The target was the GSKIP domain-containing protein from Mucorales.

Target sequence: MRKKASLTEELDAITRDYDYGIVPCSATVFVLDEINHLGRLDLTLLEGVMIIVEVNREGYKVTSCSALHNSILAMETSRNISFSLNVVYDSMETLLMSVSPLYCERLERFLLERIFNDPTLSASSSSPASTSDSIPPQQPHPQHNTTA

Starting binder sequence: NEELLALLRIFRRLRRAFMAAISKDAERARIYRKALSELLRFILEALSSDEEEIREFVEEAKRRFSRIAEEAEEEARRRRRR

Every structure and binding outcome here was predicted by computation, and none was measured.

We checked R15S+M19H in silico, and it looked like an upgrade. Both mutations sat in the binder's first helix. S15 still touched target C104 but gave up the arginine's contact with E105 and salt bridge to E108. H19 kept the methionine's packing on target P101, added S98, and hydrogen-bonded to the backbone of M97. That bond may have outweighed the lost salt bridge, though neither mutation was tested alone. This variant became the incumbent.

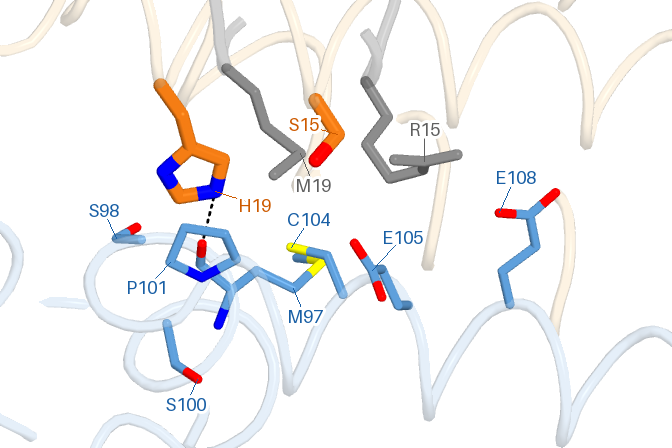
R15S+M19H near target M97, S98, P101, C104 and E108, with old side chains gray, new ones orange and target residues blue. Each close-up shows one of several predicted models, with close polar atoms joined by dashes; the text goes by what most predictions agree on, which may be fewer bonds.

Should the binder carry N1H+L8F, its predicted affinity would fall. At the binder's tip, N1 had packed and hydrogen-bonded against target L121, whereas H1 bonded to the backbone of I115. In the first helix, F8 kept the leucine's contacts with target L111 and L112 and also reached E108 and I115. But the pose shifted and binder H19 lost its hydrogen bond, perhaps because the ring needed more room.

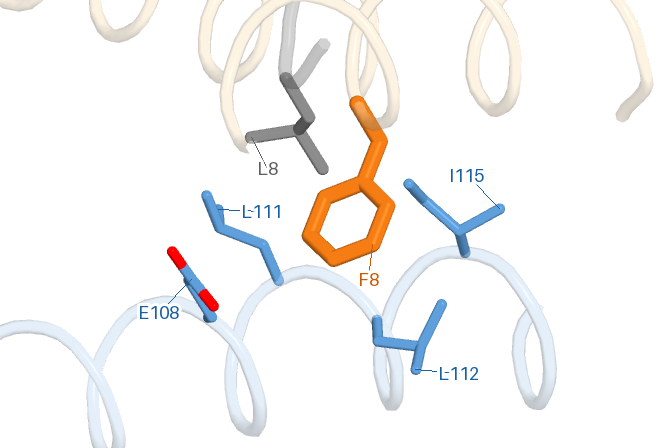
L8F beside target E108, L111, L112 and I115.

N1M+F18W+S37R probably left the binder holding the target far less tightly. No reliable pose emerged, so only the old contacts offered clues: binder N1 on target L121, F18 on S98, and S37, in the second helix, hydrogen-bonded to T94. Replacing a small serine with a long arginine could have crowded the interface, but so could the tryptophan.

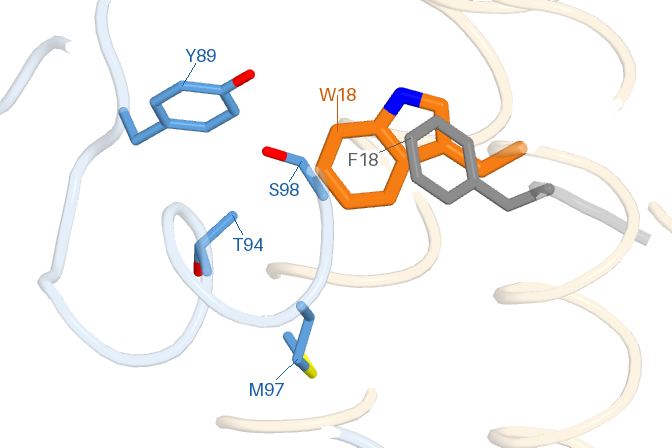
F18W near target Y89, T94, M97 and S98.

F18N+R33F was expected to leave affinity about where it was. N18 lost the packing on target S98. In the second helix, F33 kept the arginine's contacts with target Y89 and S98 and added T94 and M97, while binder S37 stopped packing on T94. One aromatic ring may have compensated for the removal of another. The incumbent stayed.

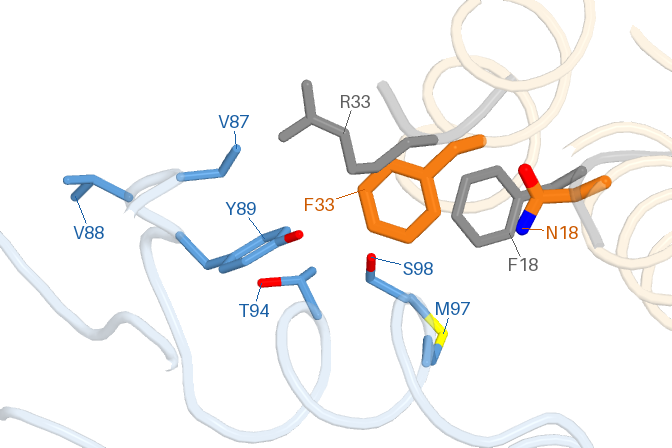
F18N+R33F near target Y89, T94, M97 and S98.

One would expect L4M+F11Y+F18A to bind far more weakly than the incumbent. These first-helix positions had packed on the target, L4 on I115 and L121, F11 on M97 and F18 on S98, and the variant could not be placed with confidence. A tyrosine hydroxyl might sit poorly in oily surroundings, but the cause remained open.

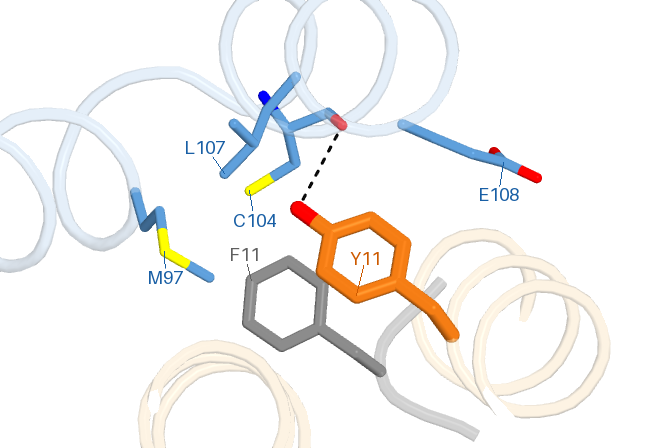
F11Y among target M97, C104, L107 and E108.

Run through the calculation, F18W+I43R looked like a large downgrade. F18 had rested on target S98, and I43, in the second helix, on L111. No dependable pose came back. A charge beside that leucine was one plausible problem, and the bulkier ring at position 18 another.

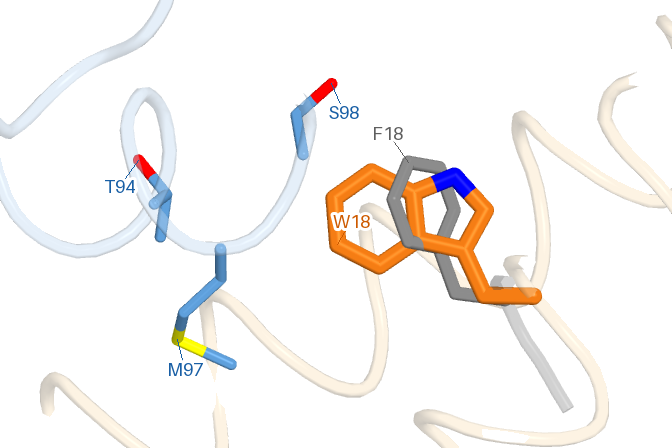
F18W beside target T94, M97 and S98.

With L4M+R33Y, the binder's affinity was predicted to fall. L4 had packed on target I115 and L121, and R33 on Y89 and S98, but the new arrangement was uncertain. Since phenylalanine had been tolerated at position 33 alongside F18N, a ring alone seemed an insufficient explanation. The added hydroxyl or the methionine could have mattered.

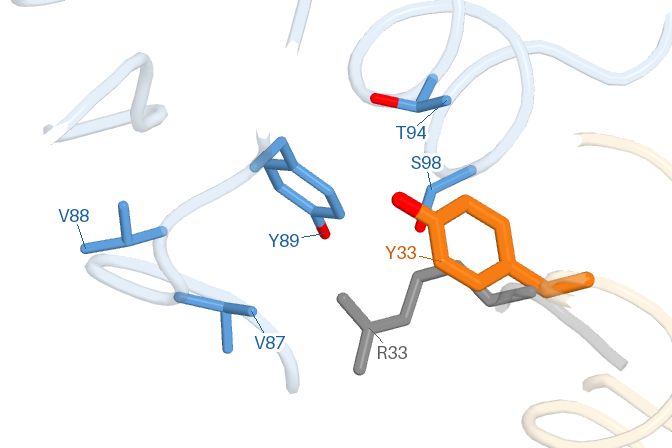
R33Y near target Y89, T94 and S98.

In all likelihood, N1L+S23T+S48Y left the modelled binding much weaker. N1 had contacted target L121, the binder's loop residue S23 had packed on F83, and S48, in the second helix, had only grazed R114. Two small serines became bulkier, but without a trustworthy pose the contacts could not explain the loss.

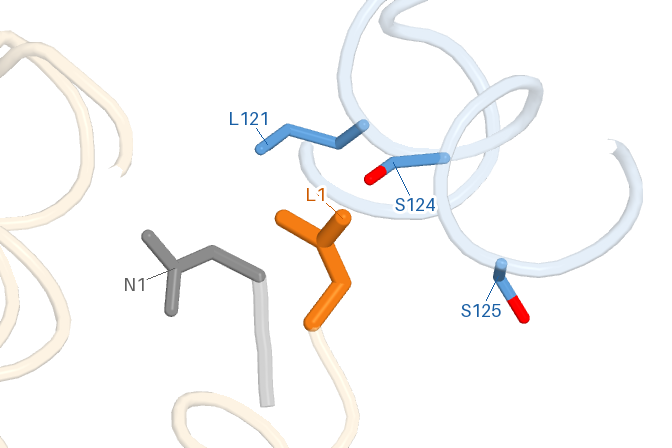
N1L beside target L121, S124 and S125.

I54R was expected to raise affinity for the target. This third-helix position only brushed target L121, before and after. Elsewhere, binder L5 gained packing on target F116, and S37 lost packing on T94. Arginine may have suited a peripheral site better than an oily isoleucine, though the contacts offered no clear reason. I54R joined the incumbent.

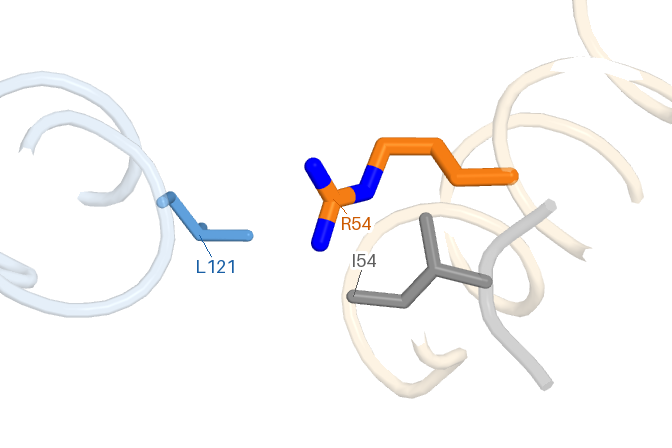
I54R near target L121.

Compared with that new incumbent, one would expect L8A to bind more weakly. L8 had packed across target L111, L112 and I115, while alanine reached only L112. New contacts from binder F11 to target C104 and from I43 to L111 evidently did not compensate. This single mutation suggested that position 8 needed enough nonpolar bulk to cover the patch.

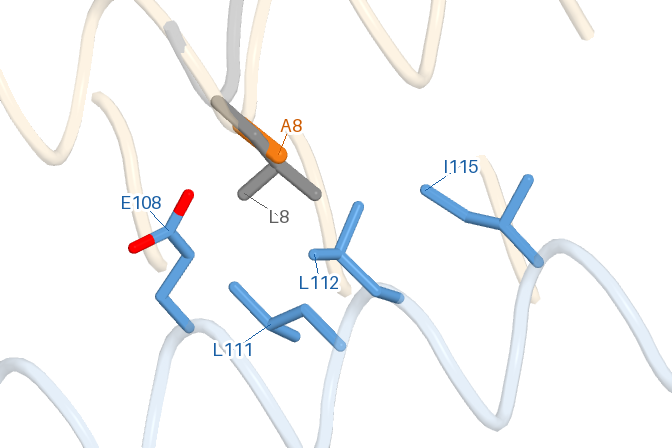
L8A facing target E108, L111, L112 and I115.

Checked computationally, L36A+R41E+L47I looked like a step down. All three lay in the second helix. Position 36 skimmed target M97 either way. E41 lost the salt bridge to target D90, putting a like charge in its place. L47 had packed on target R114, whereas I47 only grazed L111, R114 and L121. Charge repulsion or looser packing could each have contributed.

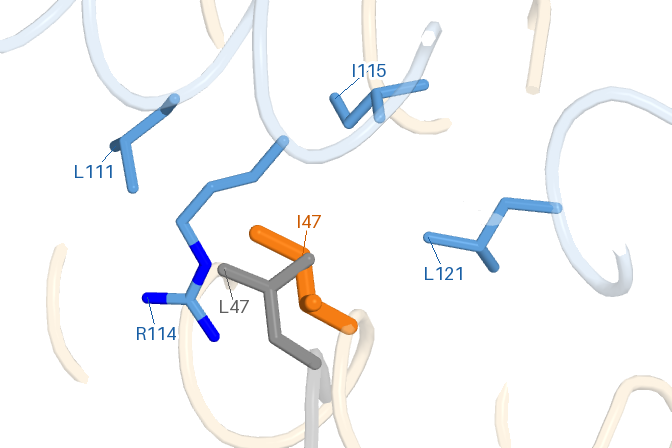
L47I near target L111, R114, I115 and L121.

Should the binder carry R41H, its predicted affinity would hold roughly steady. Histidine lost the salt bridge to target D90 and made no lasting contact of its own. The bridge therefore seemed dispensable, and its loss alone was unlikely to explain the previous variant. The incumbent kept R41.

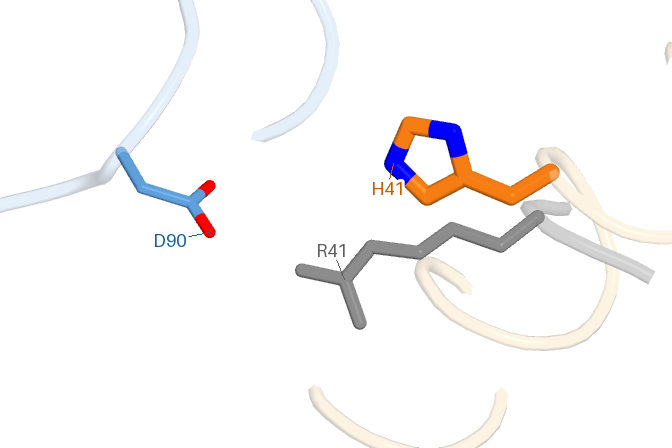
R41H near target D90.

F18K+L47Q probably left the binder gripping the target far less tightly. F18 had packed on target S98 and L47 on R114, and no convincing pose was found without them. Both mutations traded hydrophobic side chains for polar ones, which may have cost packing against the target or within the binder itself.

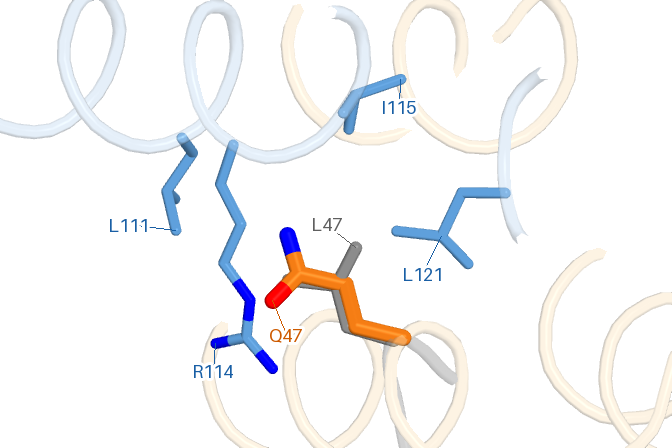
L47Q near target L111, R114, I115 and L121, with the variant laid onto the earlier design's pose.

I22A+L47M was expected to strengthen binding. In the first helix, A22 gave up the isoleucine's packing on target N80, and neighboring S23 now hydrogen-bonded to that residue. M47 kept the contact with target R114 and extended to L111 and L121, as a flexible, unbranched side chain could. Binder N1 also gained a hydrogen bond to the backbone of target L121, and H19 gained packing on S98. Either mutation might have helped, and both went forward.

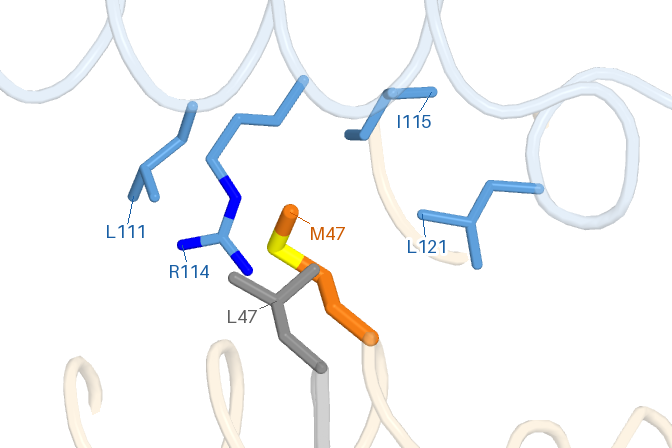
L47M beside target L111, R114, I115 and L121.

One would expect L5N+F11H+F18Y to bind far more weakly than this incumbent. Position 5 only brushed the target, before and after. F11 had packed on target M97, C104 and L107, but H11 retained only M97. Y18 kept its packing on target S98 and added a hydrogen bond to its backbone, while binder R33 lost contact with T94. A smaller, polar ring in the hydrophobic site at position 11 was a likely culprit, though it was not isolated.

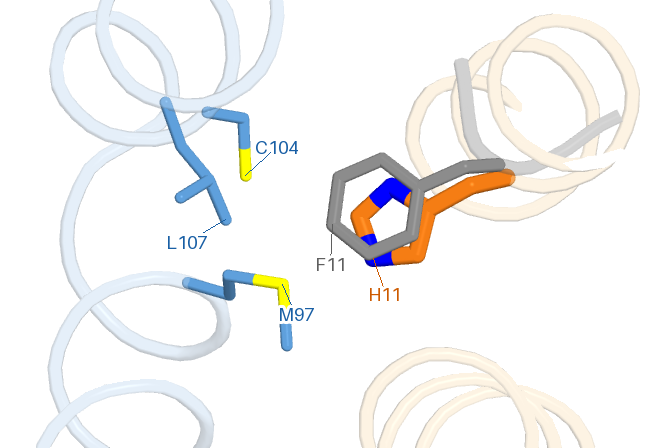
F11H facing target M97, C104 and L107.

We checked L4M+L40S in silico, and it looked like a major downgrade. M4 preserved the contacts with target I115 and L121. In the second helix, L40 had packed on target M97 and L107, but serine merely grazed L107 and L111. Binder F11 also lost M97, and S15 lost C104. Hollowing out this hydrophobic center seemed the likelier cause, although every variant containing L4M had fared worse.

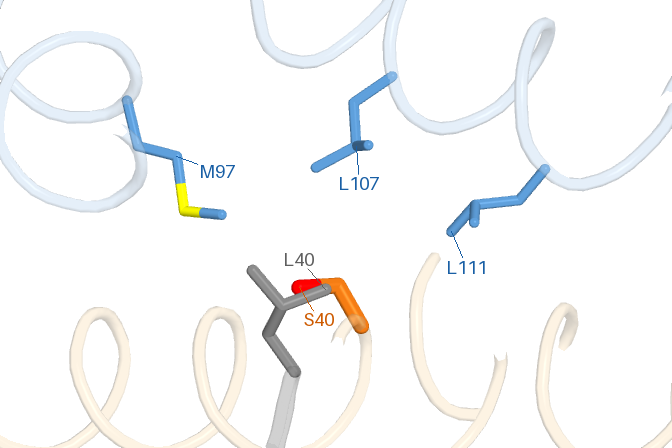
L40S facing target M97, L107 and L111.

With L5V+R55Q+R82Q, predicted affinity rose. L5 had hardly reached target L112, whereas V5 packed on both L112 and F116. Position 55, in the third helix, and position 82, at the binder's end, made no persistent target contact before or after. The compact valine offered the most direct explanation, but removing two positive charges could also have mattered. All three mutations were kept.

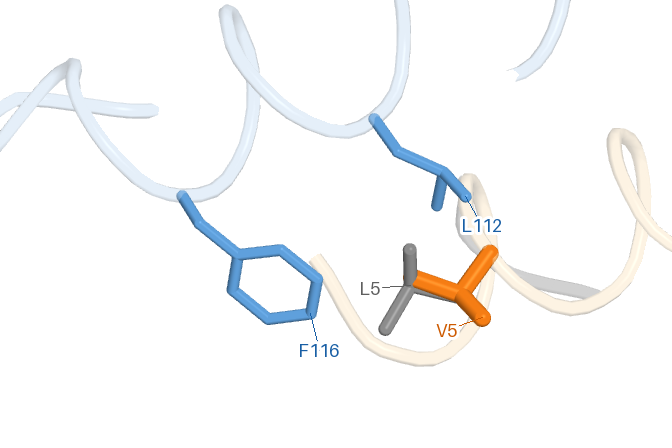
L5V beside target L112 and F116, with the old binder laid onto the new pose.

That variant was the best overall. It carried L5V+R15S+M19H+I22A+L47M+I54R+R55Q+R82Q, had a confidently modelled interface, and was predicted to bind far better than the starting design.

Final binder sequence: NEELVALLRIFRRLSRAFHAAASKDAERARIYRKALSELLRFILEAMSSDEEERQEFVEEAKRRFSRIAEEAEEEARRRRRQ

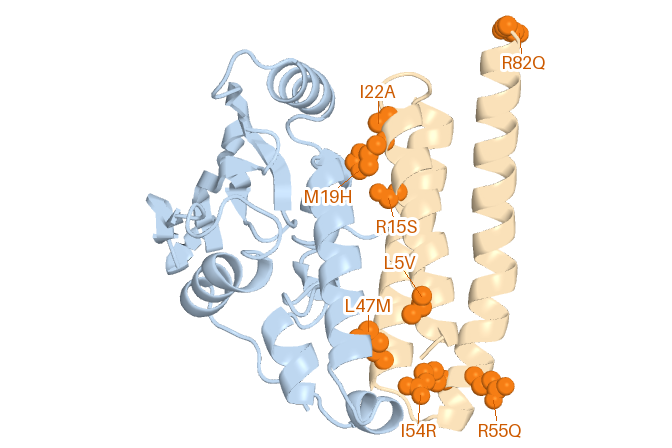
The whole final complex, with the target pale blue, the binder pale orange and side chains that differ from the start as orange spheres.

The predictions favored a hydrophobic face, built from the binder's first two helices, laid against a largely helical target surface. Binder F11 and L40 covered target M97 and L107, and L8 covered L111 and L112. Toward one end, L4 met target I115, V5 met L112 and F116, and M47 met L111 and R114. These positions appeared to want nonpolar side chains of fitting size, with the clearest evidence for leucine at position 8.

Around that core, the favored design had a small S15 against target C104, H19 hydrogen-bonded to the backbone of M97, and S37 hydrogen-bonded to T94. It also kept N1 on target L121, F18 on S98, and a salt bridge from R12 to E108, which no mutation tested. The bridge from binder R41 to target D90 appeared optional.

The predictions argued against shrinking position 8. More tentatively, because the mutations came in combinations, they disfavored a ring there, polar groups at positions 11, 40, 43 and 47, methionine at position 4, and extra bulk at positions 18 and 37.